Scientist: The target is a DUF721 domain-containing protein from Planctomycetota: MNRPSDPPKPRVQSIGSLVGQLISRRGYAQIAATDRFHEAIAAAVGKDLAAEVTVGKLNRGVLKVFAKDSVTIQELTFQKRSIIKQIGKQVPDAKISDIRFAVLTRS

The starting binder is a nanobody, numbered sequentially along its chain: EVQLVESGGGLVQPGGSLRLSCAASGGTISSFFIGWFRQAPGKEREFVAAIRVSVGRIAYADSVKGRFTISADNSKNTAYLQMNSLKPEDTAVYYCAKASGNTIDDWGQGTLVTVSS

Co-folded model of the target and the binder:
């Protein structure tokens, strides 16, 4: 629908206006937080292991993190406290208290 | 139920070496991740190293990479932590631990390592 034409808009608009802008900001904020969680995981456990996980939702202080298999979950479980500490440094507003690991069964 | 008993702690000078052992009973160490945590006075318990022999996976904390080596001997049902180039910052009670799923199920009683000149 709505394409920014040429005005000096900071960035692309919403498109539908206020509702579109709110949705875009909310989506952008979630993507940015997910990226920061993943970066914190990589800083805590190394980029090779972090490449085997997918960050899920944060709900009531518990971050869901998906891994390829149960062996990876066990390895991450040893480092859970380190990951939580690193997230607290890099994403302090998230107020993470725990991480729950699960196997990524598909997509 | 798996029982874990650590041994090998002691007093060592900076730059020295020490090998910790974690003997397991009630389960086969090749069947789970087994590893080491440490807790220095006034600090939280932190991860050091872990191994799962059956799949050849090893993990180390950044602070010990290149200095510590974790290994296991299935015939003795024992995991080892070889600690080289020890620093005063490595002073802590070292705990052996076993993971199961999302939890650390079993802990040893701990063995004290003091690195001091």
């Amino acid at each position: 629908m709505n394409r920014p034409s040429d005005p000096p808009k900071p960035r692309v608009q919403s498109i539908g206006s206020l509702v579109g802008q709110l949705i875009s900001r909310r989506g952008y904020a979630q993507i940015a937080a997910t990226d920061r969680f993943h970066e914190a995981i990589a800083a805590a456990v190394g980029k090779d292991l972090a490449a085997e996980v997918t960050v899920g939702k944060l709900n009531r202080g518990v971050l869901k993190v998906f891994a390829k298999d149960s062996v990876t979950i066990q390895e991450l479980t040893f480092q859970k406290r380190s990951i939580i500490k690193q997230i607290g440094k890099q994403v302090p507003d998230a107020k993470i208290s725990d991480i729950r690991f699960a196997v990524l069964t598909r997509s | 139920e798996v029982q874990l008993v650590e041994s090998g702690g002691g007093l060592v000078q900076p730059g020295g070496s020490l090998r910790l052992s974690c003997a397991a009973s009630g389960g086969t160490i090749s069947s789970f991740f087994i590893g080491w945590f440490r807790q220095a006075p006034g600090k939280e318990r932190e991860f050091v190293a872990a191994i799962r022999v059956s799949v050849g996976r090893i993990a180390y904390a950044d602070s010990v990479k290149g200095r510590f080596t974790i290994s296991a001997d299935n015939s003795k049902n024992t995991a080892y932590l070889q600690m080289n180039s020890l620093k005063p910052e490595d002073t802590a009670v070292y705990y052996c631990a076993k993971a199961s799923g999302n939890t650390i199920d079993d802990w040893g009683q701990g063995t004290l390592v003091t690195v001091s000149s």

How does it sit?

Colleague: The structures and binding effects here are all computed predictions, not measurements. The nanobody lies mainly against the target helix running from Val71 to Arg81. Binder residues Phe33, Phe37, Phe47, Ala50, Ala99 and Ile104 surround the target's Phe78. In CDR2, Arg57 forms salt bridges with target Glu52 and Glu75, while CDR3 reaches a target strand at Phe101.

Scientist: The first step is G35V, in CDR1. Is predicted binding better or worse?

Colleague: Far worse, with no reliable bound arrangement. Gly35 only grazes target Phe78, so a branched valine may crowd the space that ring occupies.

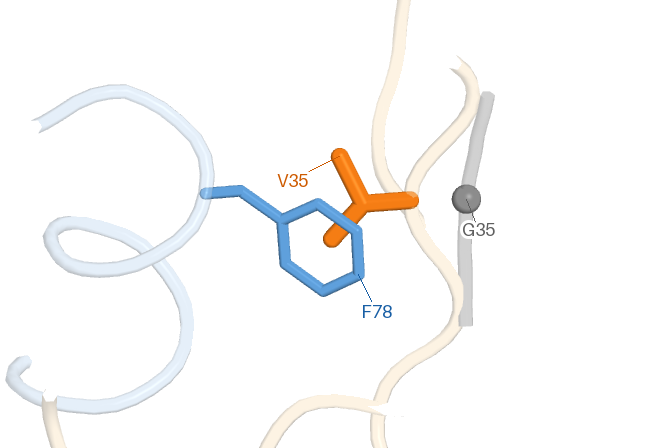
G35V overlaid on the earlier pose by target Phe78, with the old side chain gray, the new one orange and target residues blue. These views use one predicted model apiece and draw its polar contacts as dashes; the text follows the consensus of the predictions, so the two can differ.

Scientist: Does G101Q, in CDR3, bring stronger binding?

Colleague: Yes, the prediction is stronger, making this the best design so far. Glycine's backbone hydrogen-bonds to target Thr77. Glutamine instead rests against target Ser70 and Ile73, and the binder's Asn102 takes over the Thr77 bond. The added contact probably helps.

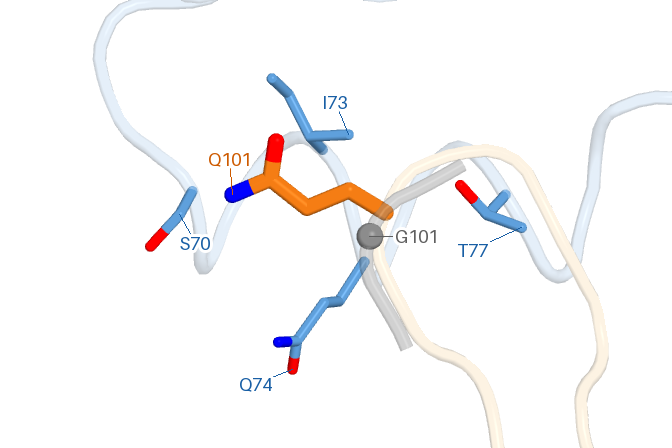
G101Q with target Ser70, Ile73, Gln74 and Thr77.

Scientist: Keeping Gln101, does F33H with A59R outperform that design?

Colleague: No, it is predicted to underperform. His33 keeps phenylalanine's contacts with target Val71, Glu75 and Phe78 but loses Gln74. In CDR2, Ala59 sits against target Glu75, whereas arginine only brushes Val45 and Gln79. The binder's Arg52 also loses its hydrogen bond to Gln74. Either mutation could be responsible.

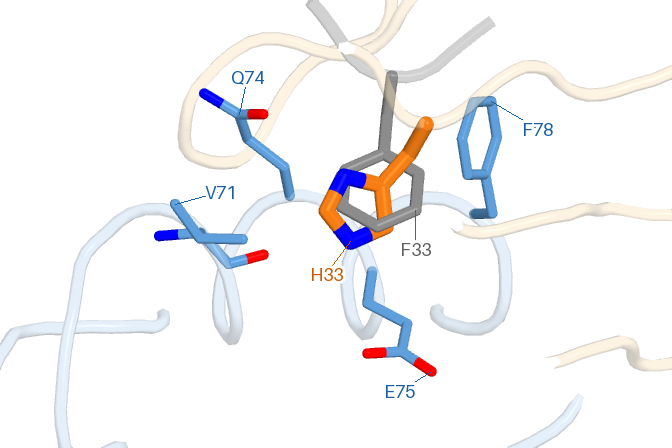
F33H with target Val71, Gln74, Glu75 and Phe78.

Scientist: Do I58R in CDR2 and S100R in CDR3 together enhance binding?

Colleague: No, they reduce predicted binding. Ile58's marginal contact with target Glu75 disappears, and position 100 still only skims Gln74 and Thr77. Neither arginine finds a charged partner, while the binder's Val55 and Arg57 lose contacts with target Val71 and Thr72, respectively.

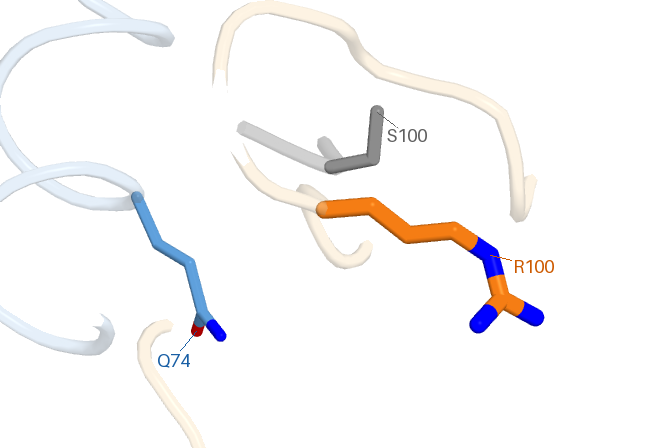
S100R beside target Gln74.

Scientist: Is binding enhanced by N102D, in CDR3?

Colleague: No, it is diminished in the model. Aspartate gains a salt bridge to the target's Arg100, but gives up asparagine's hydrogen bonds to target Thr77, Lys80 and the Phe101 backbone. The binder's Gln101 also comes off Ile73. One charge pair apparently cannot repay those losses.

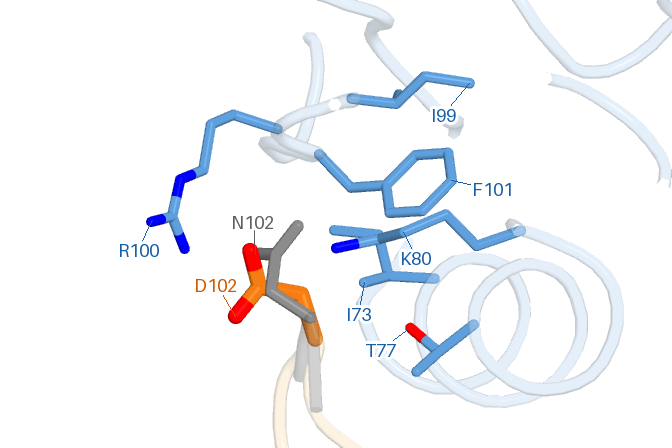
N102D with target Thr77, Lys80, Arg100 and Phe101.

Scientist: Would R57I bind better or worse than the best design so far?

Colleague: Far worse, by prediction, and no dependable pose emerges. Arg57 pairs with target Glu52 and Glu75 and hydrogen-bonds to Thr72. Isoleucine can do none of that, which suggests this acidic patch needs a positive partner.

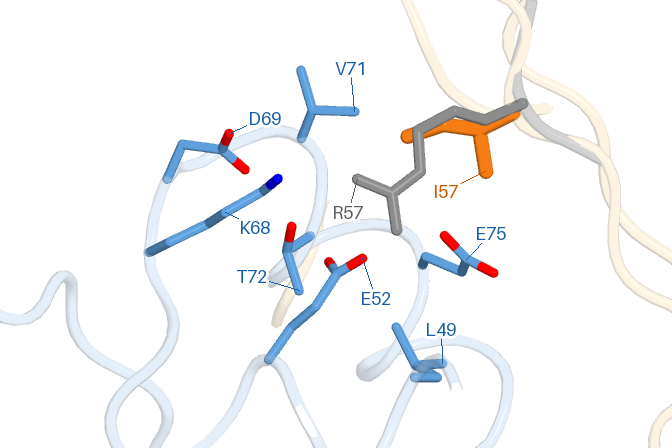
R57I overlaid on the earlier pose near target Glu52, Thr72 and Glu75.

Scientist: Does F33N, in CDR1, give stronger binding?

Colleague: Yes, stronger binding is predicted, so Asn33 joins Gln101 in the best design so far. Where phenylalanine simply presses on the helix, asparagine hydrogen-bonds to target Gln74 and the Val71 backbone, still touching Glu75 and Phe78. The binder's Arg52 trades its Gln74 bond for one to Thr72 and a salt bridge with Glu75. A smaller residue may let CDR2 settle more favorably.

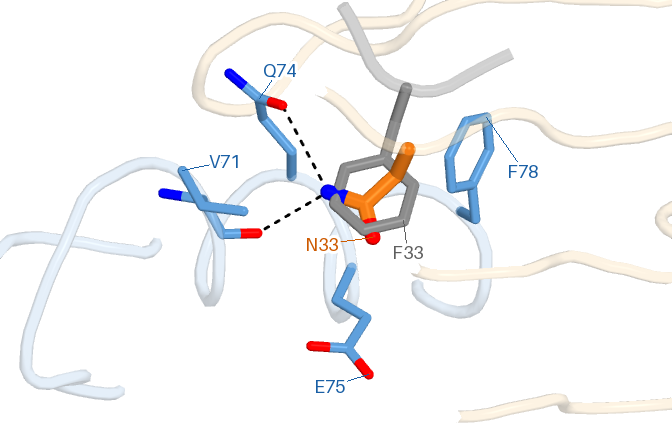
F33N with target Val71, Gln74, Glu75 and Phe78.

Scientist: With Asn33 in place, does N102D outperform that design?

Colleague: No, it underperforms in the prediction. Asparagine's three hydrogen bonds go, leaving aspartate against target Phe101 with no salt bridge. The binder's Gln101 again loses Ile73, so CDR3 seems less well anchored.

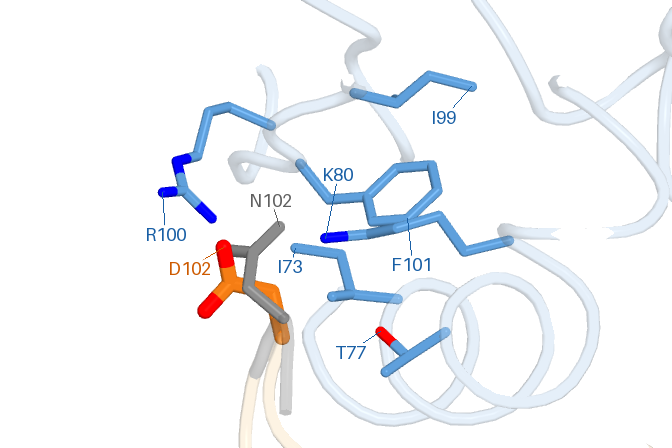
N102D with target Ile73, Thr77, Lys80 and Phe101.

Scientist: Do N33D and I34T, both in CDR1, enhance binding?

Colleague: No, they sharply reduce predicted binding, leaving no trustworthy pose. Aspartate lacks the amide hydrogen that can bond to the target's Val71 backbone, and it would put a negative charge beside Glu75. Ile34 hardly meets target Phe78, but threonine might disturb the nanobody's own packing. Their effects can't be separated.

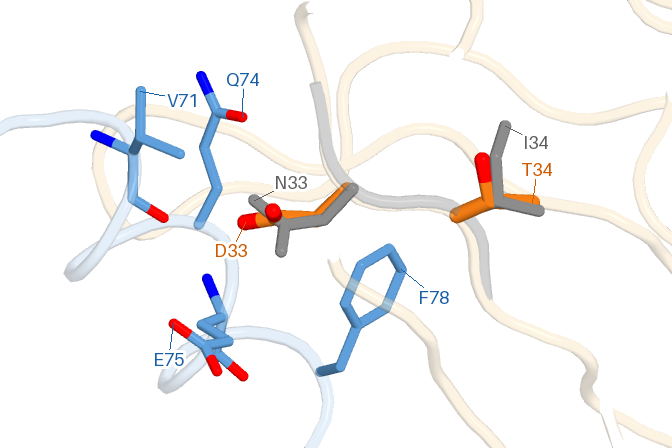
N33D and I34T overlaid on the earlier pose by target Val71, Gln74, Glu75 and Phe78.

Scientist: Is binding enhanced by the reversal Q101G?

Colleague: No, it is essentially unaltered in the model, and Gln101 stays. Glycine gives up target Ser70 and Ile73 and regains its Thr77 bond, while the binder's Asn102 loses its bonds to Thr77 and Lys80. Glutamine's earlier advantage seems to depend on the rest of the design.

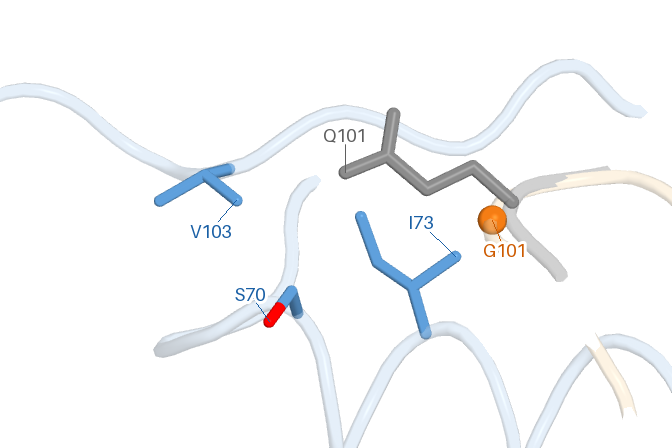
Q101G with target Ser70, Ile73 and Val103.

Scientist: Is R57N with S100N better or worse?

Colleague: The prediction is far worse, without a credible bound pose. Ser100 has only glancing contact with target Gln74 and Thr77, whereas Arg57 lies on Leu49 and bridges Glu52 and Glu75. A short, neutral asparagine cannot replace those salt bridges, making R57N the likelier cause.

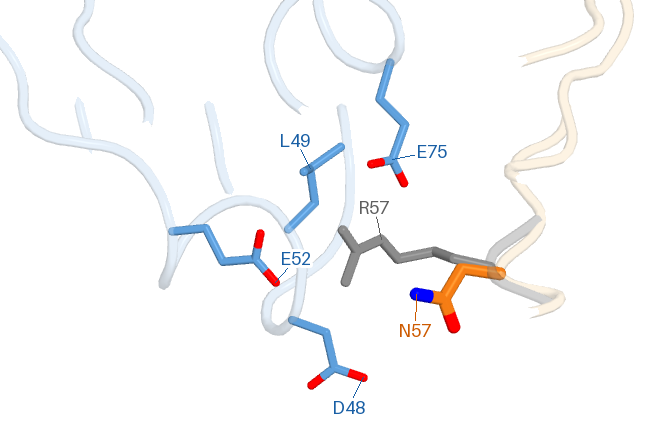
R57N overlaid on the earlier pose near target Asp48, Leu49, Glu52 and Glu75.

Scientist: Does F32L, in CDR1, strengthen binding?

Colleague: No, predicted binding matches the best design so far, which stays as it is. Phenylalanine just brushes target Gln74 and leucine makes no lasting contact, so little seems to be at stake.

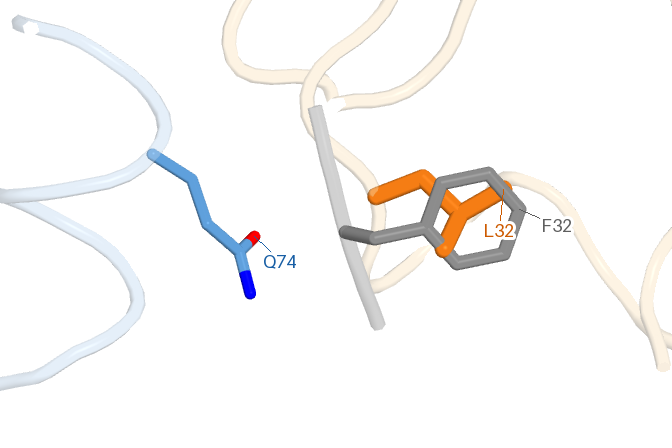
F32L beside target Gln74.

Scientist: Does I34F outperform the best design so far?

Colleague: No, they are predicted to perform alike, and Ile34 stays. Both residues have only faint contact with target Phe78, so the larger ring adds nothing evident to the interface.

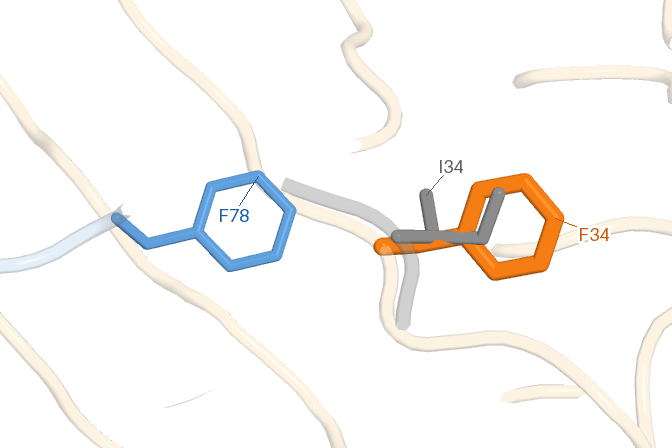
I34F beside target Phe78.

Scientist: Does A99D, in CDR3, enhance binding?

Colleague: No, it greatly reduces expected binding, and the model finds no convincing placement. Ala99 nestles against target Gln74, Thr77 and Phe78. Aspartate would probably crowd that spot and bury an unpaired charge beside the aromatic ring.

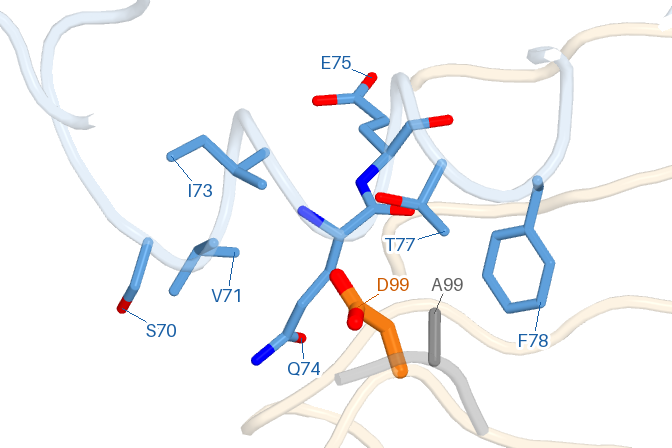
A99D overlaid on the earlier pose by target Gln74, Thr77 and Phe78.

Scientist: Is binding enhanced by R57N with N102D?

Colleague: No, it is severely diminished in the prediction, again with an uncertain pose. This removes Arg57's salt bridges to target Glu52 and Glu75 and puts Asn102's hydrogen bonds at risk. N102D alone does less damage, which points toward the missing arginine.

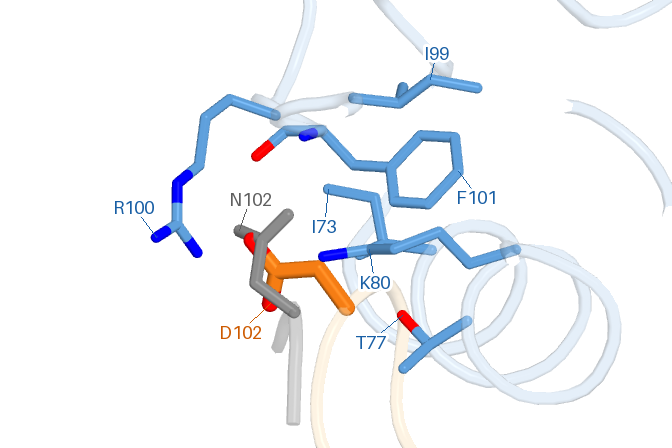
N102D overlaid on the earlier pose near target Thr77, Lys80, Arg100 and Phe101.

Scientist: Is N33P with N102D better or worse?

Colleague: Better in the model, and both mutations enter the best design so far. Proline gives up asparagine's hydrogen bonds but fits against target Val71, Gln74, Glu75 and Phe78. Asp102 keeps the contact and backbone bond with target Phe101, though it loses Thr77, Lys80 and Arg100. Since N102D alone is unfavorable on the same background, proline probably drives the gain, perhaps through its compact shape and a stiffer CDR1. Proline isn't tested alone, however.

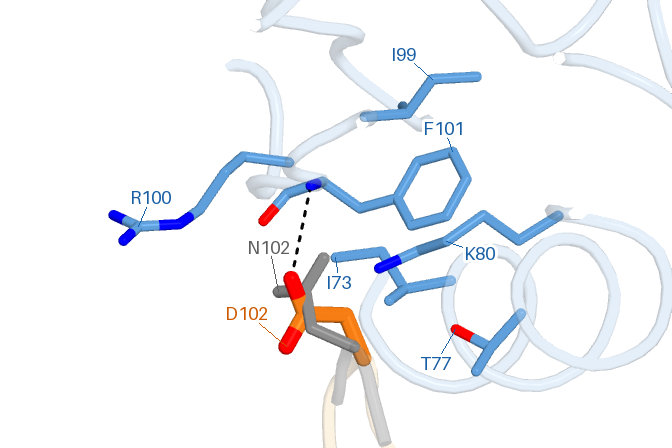
N102D with target Thr77, Lys80, Arg100 and Phe101.

Scientist: From there, does P33S with R57D bring stronger binding?

Colleague: No, predicted binding weakens drastically, and no pose is secure. Arg57 now pairs with target Asp48, Glu52 and Glu75, all of which would presumably repel aspartate. Serine also offers the helix less surface than proline, so both mutations may contribute.

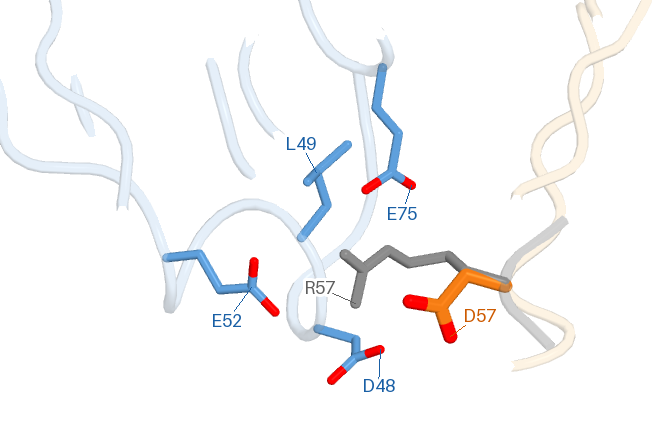
R57D overlaid on the earlier pose near target Asp48, Leu49, Glu52 and Glu75.

Scientist: Which design comes out best overall?

Colleague: The one carrying F33P, G101Q and N102D relative to the start. It has a confidently modelled interface and is predicted to bind far better than the starting nanobody.

Its sequence is: EVQLVESGGGLVQPGGSLRLSCAASGGTISSFPIGWFRQAPGKEREFVAAIRVSVGRIAYADSVKGRFTISADNSKNTAYLQMNSLKPEDTAVYYCAKASQDTIDDWGQGTLVTVSS

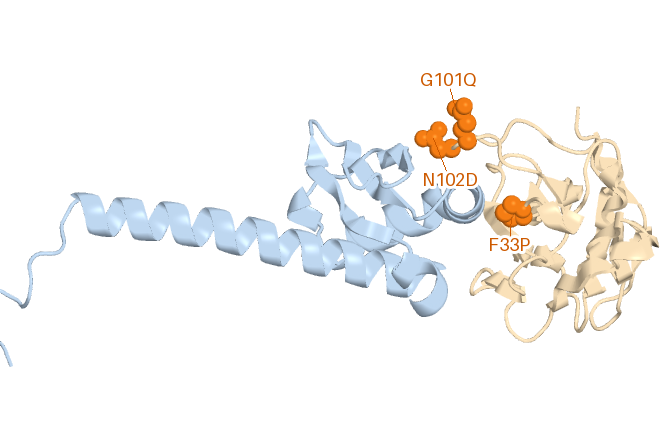
The final complex, with the target pale blue, the binder pale orange and the side chains that differ from the start as orange spheres.

Scientist: So what does this target want from a binder?

Colleague: The predictions favor a snug, nonpolar pocket for target Phe78, built from the binder's Phe37, Phe47, Ala50, Ala99 and Ile104, with Gly35 leaving room. They also favor positive charge facing the target's acidic patch. Binder Arg57 reaches Asp48, Glu52 and Glu75, with Arg52 also pairing with Glu75, and every variant lacking Arg57 fares far worse.

At binder position 33, the predictions favor a compact residue against the helix, either asparagine or, alongside Asp102, proline. In CDR3, Gln101 helps in one setting and is neutral in another. Position 102 holds the target strand at Phe101, and asparagine does better there whenever it is the only difference. Positions 32 and 34 tolerate the hydrophobic swaps tried, without benefit.

The changes to avoid, on these predictions, are added bulk at binder position 35, aspartate at 99 and probably at 33, and loss of the arginine at 57.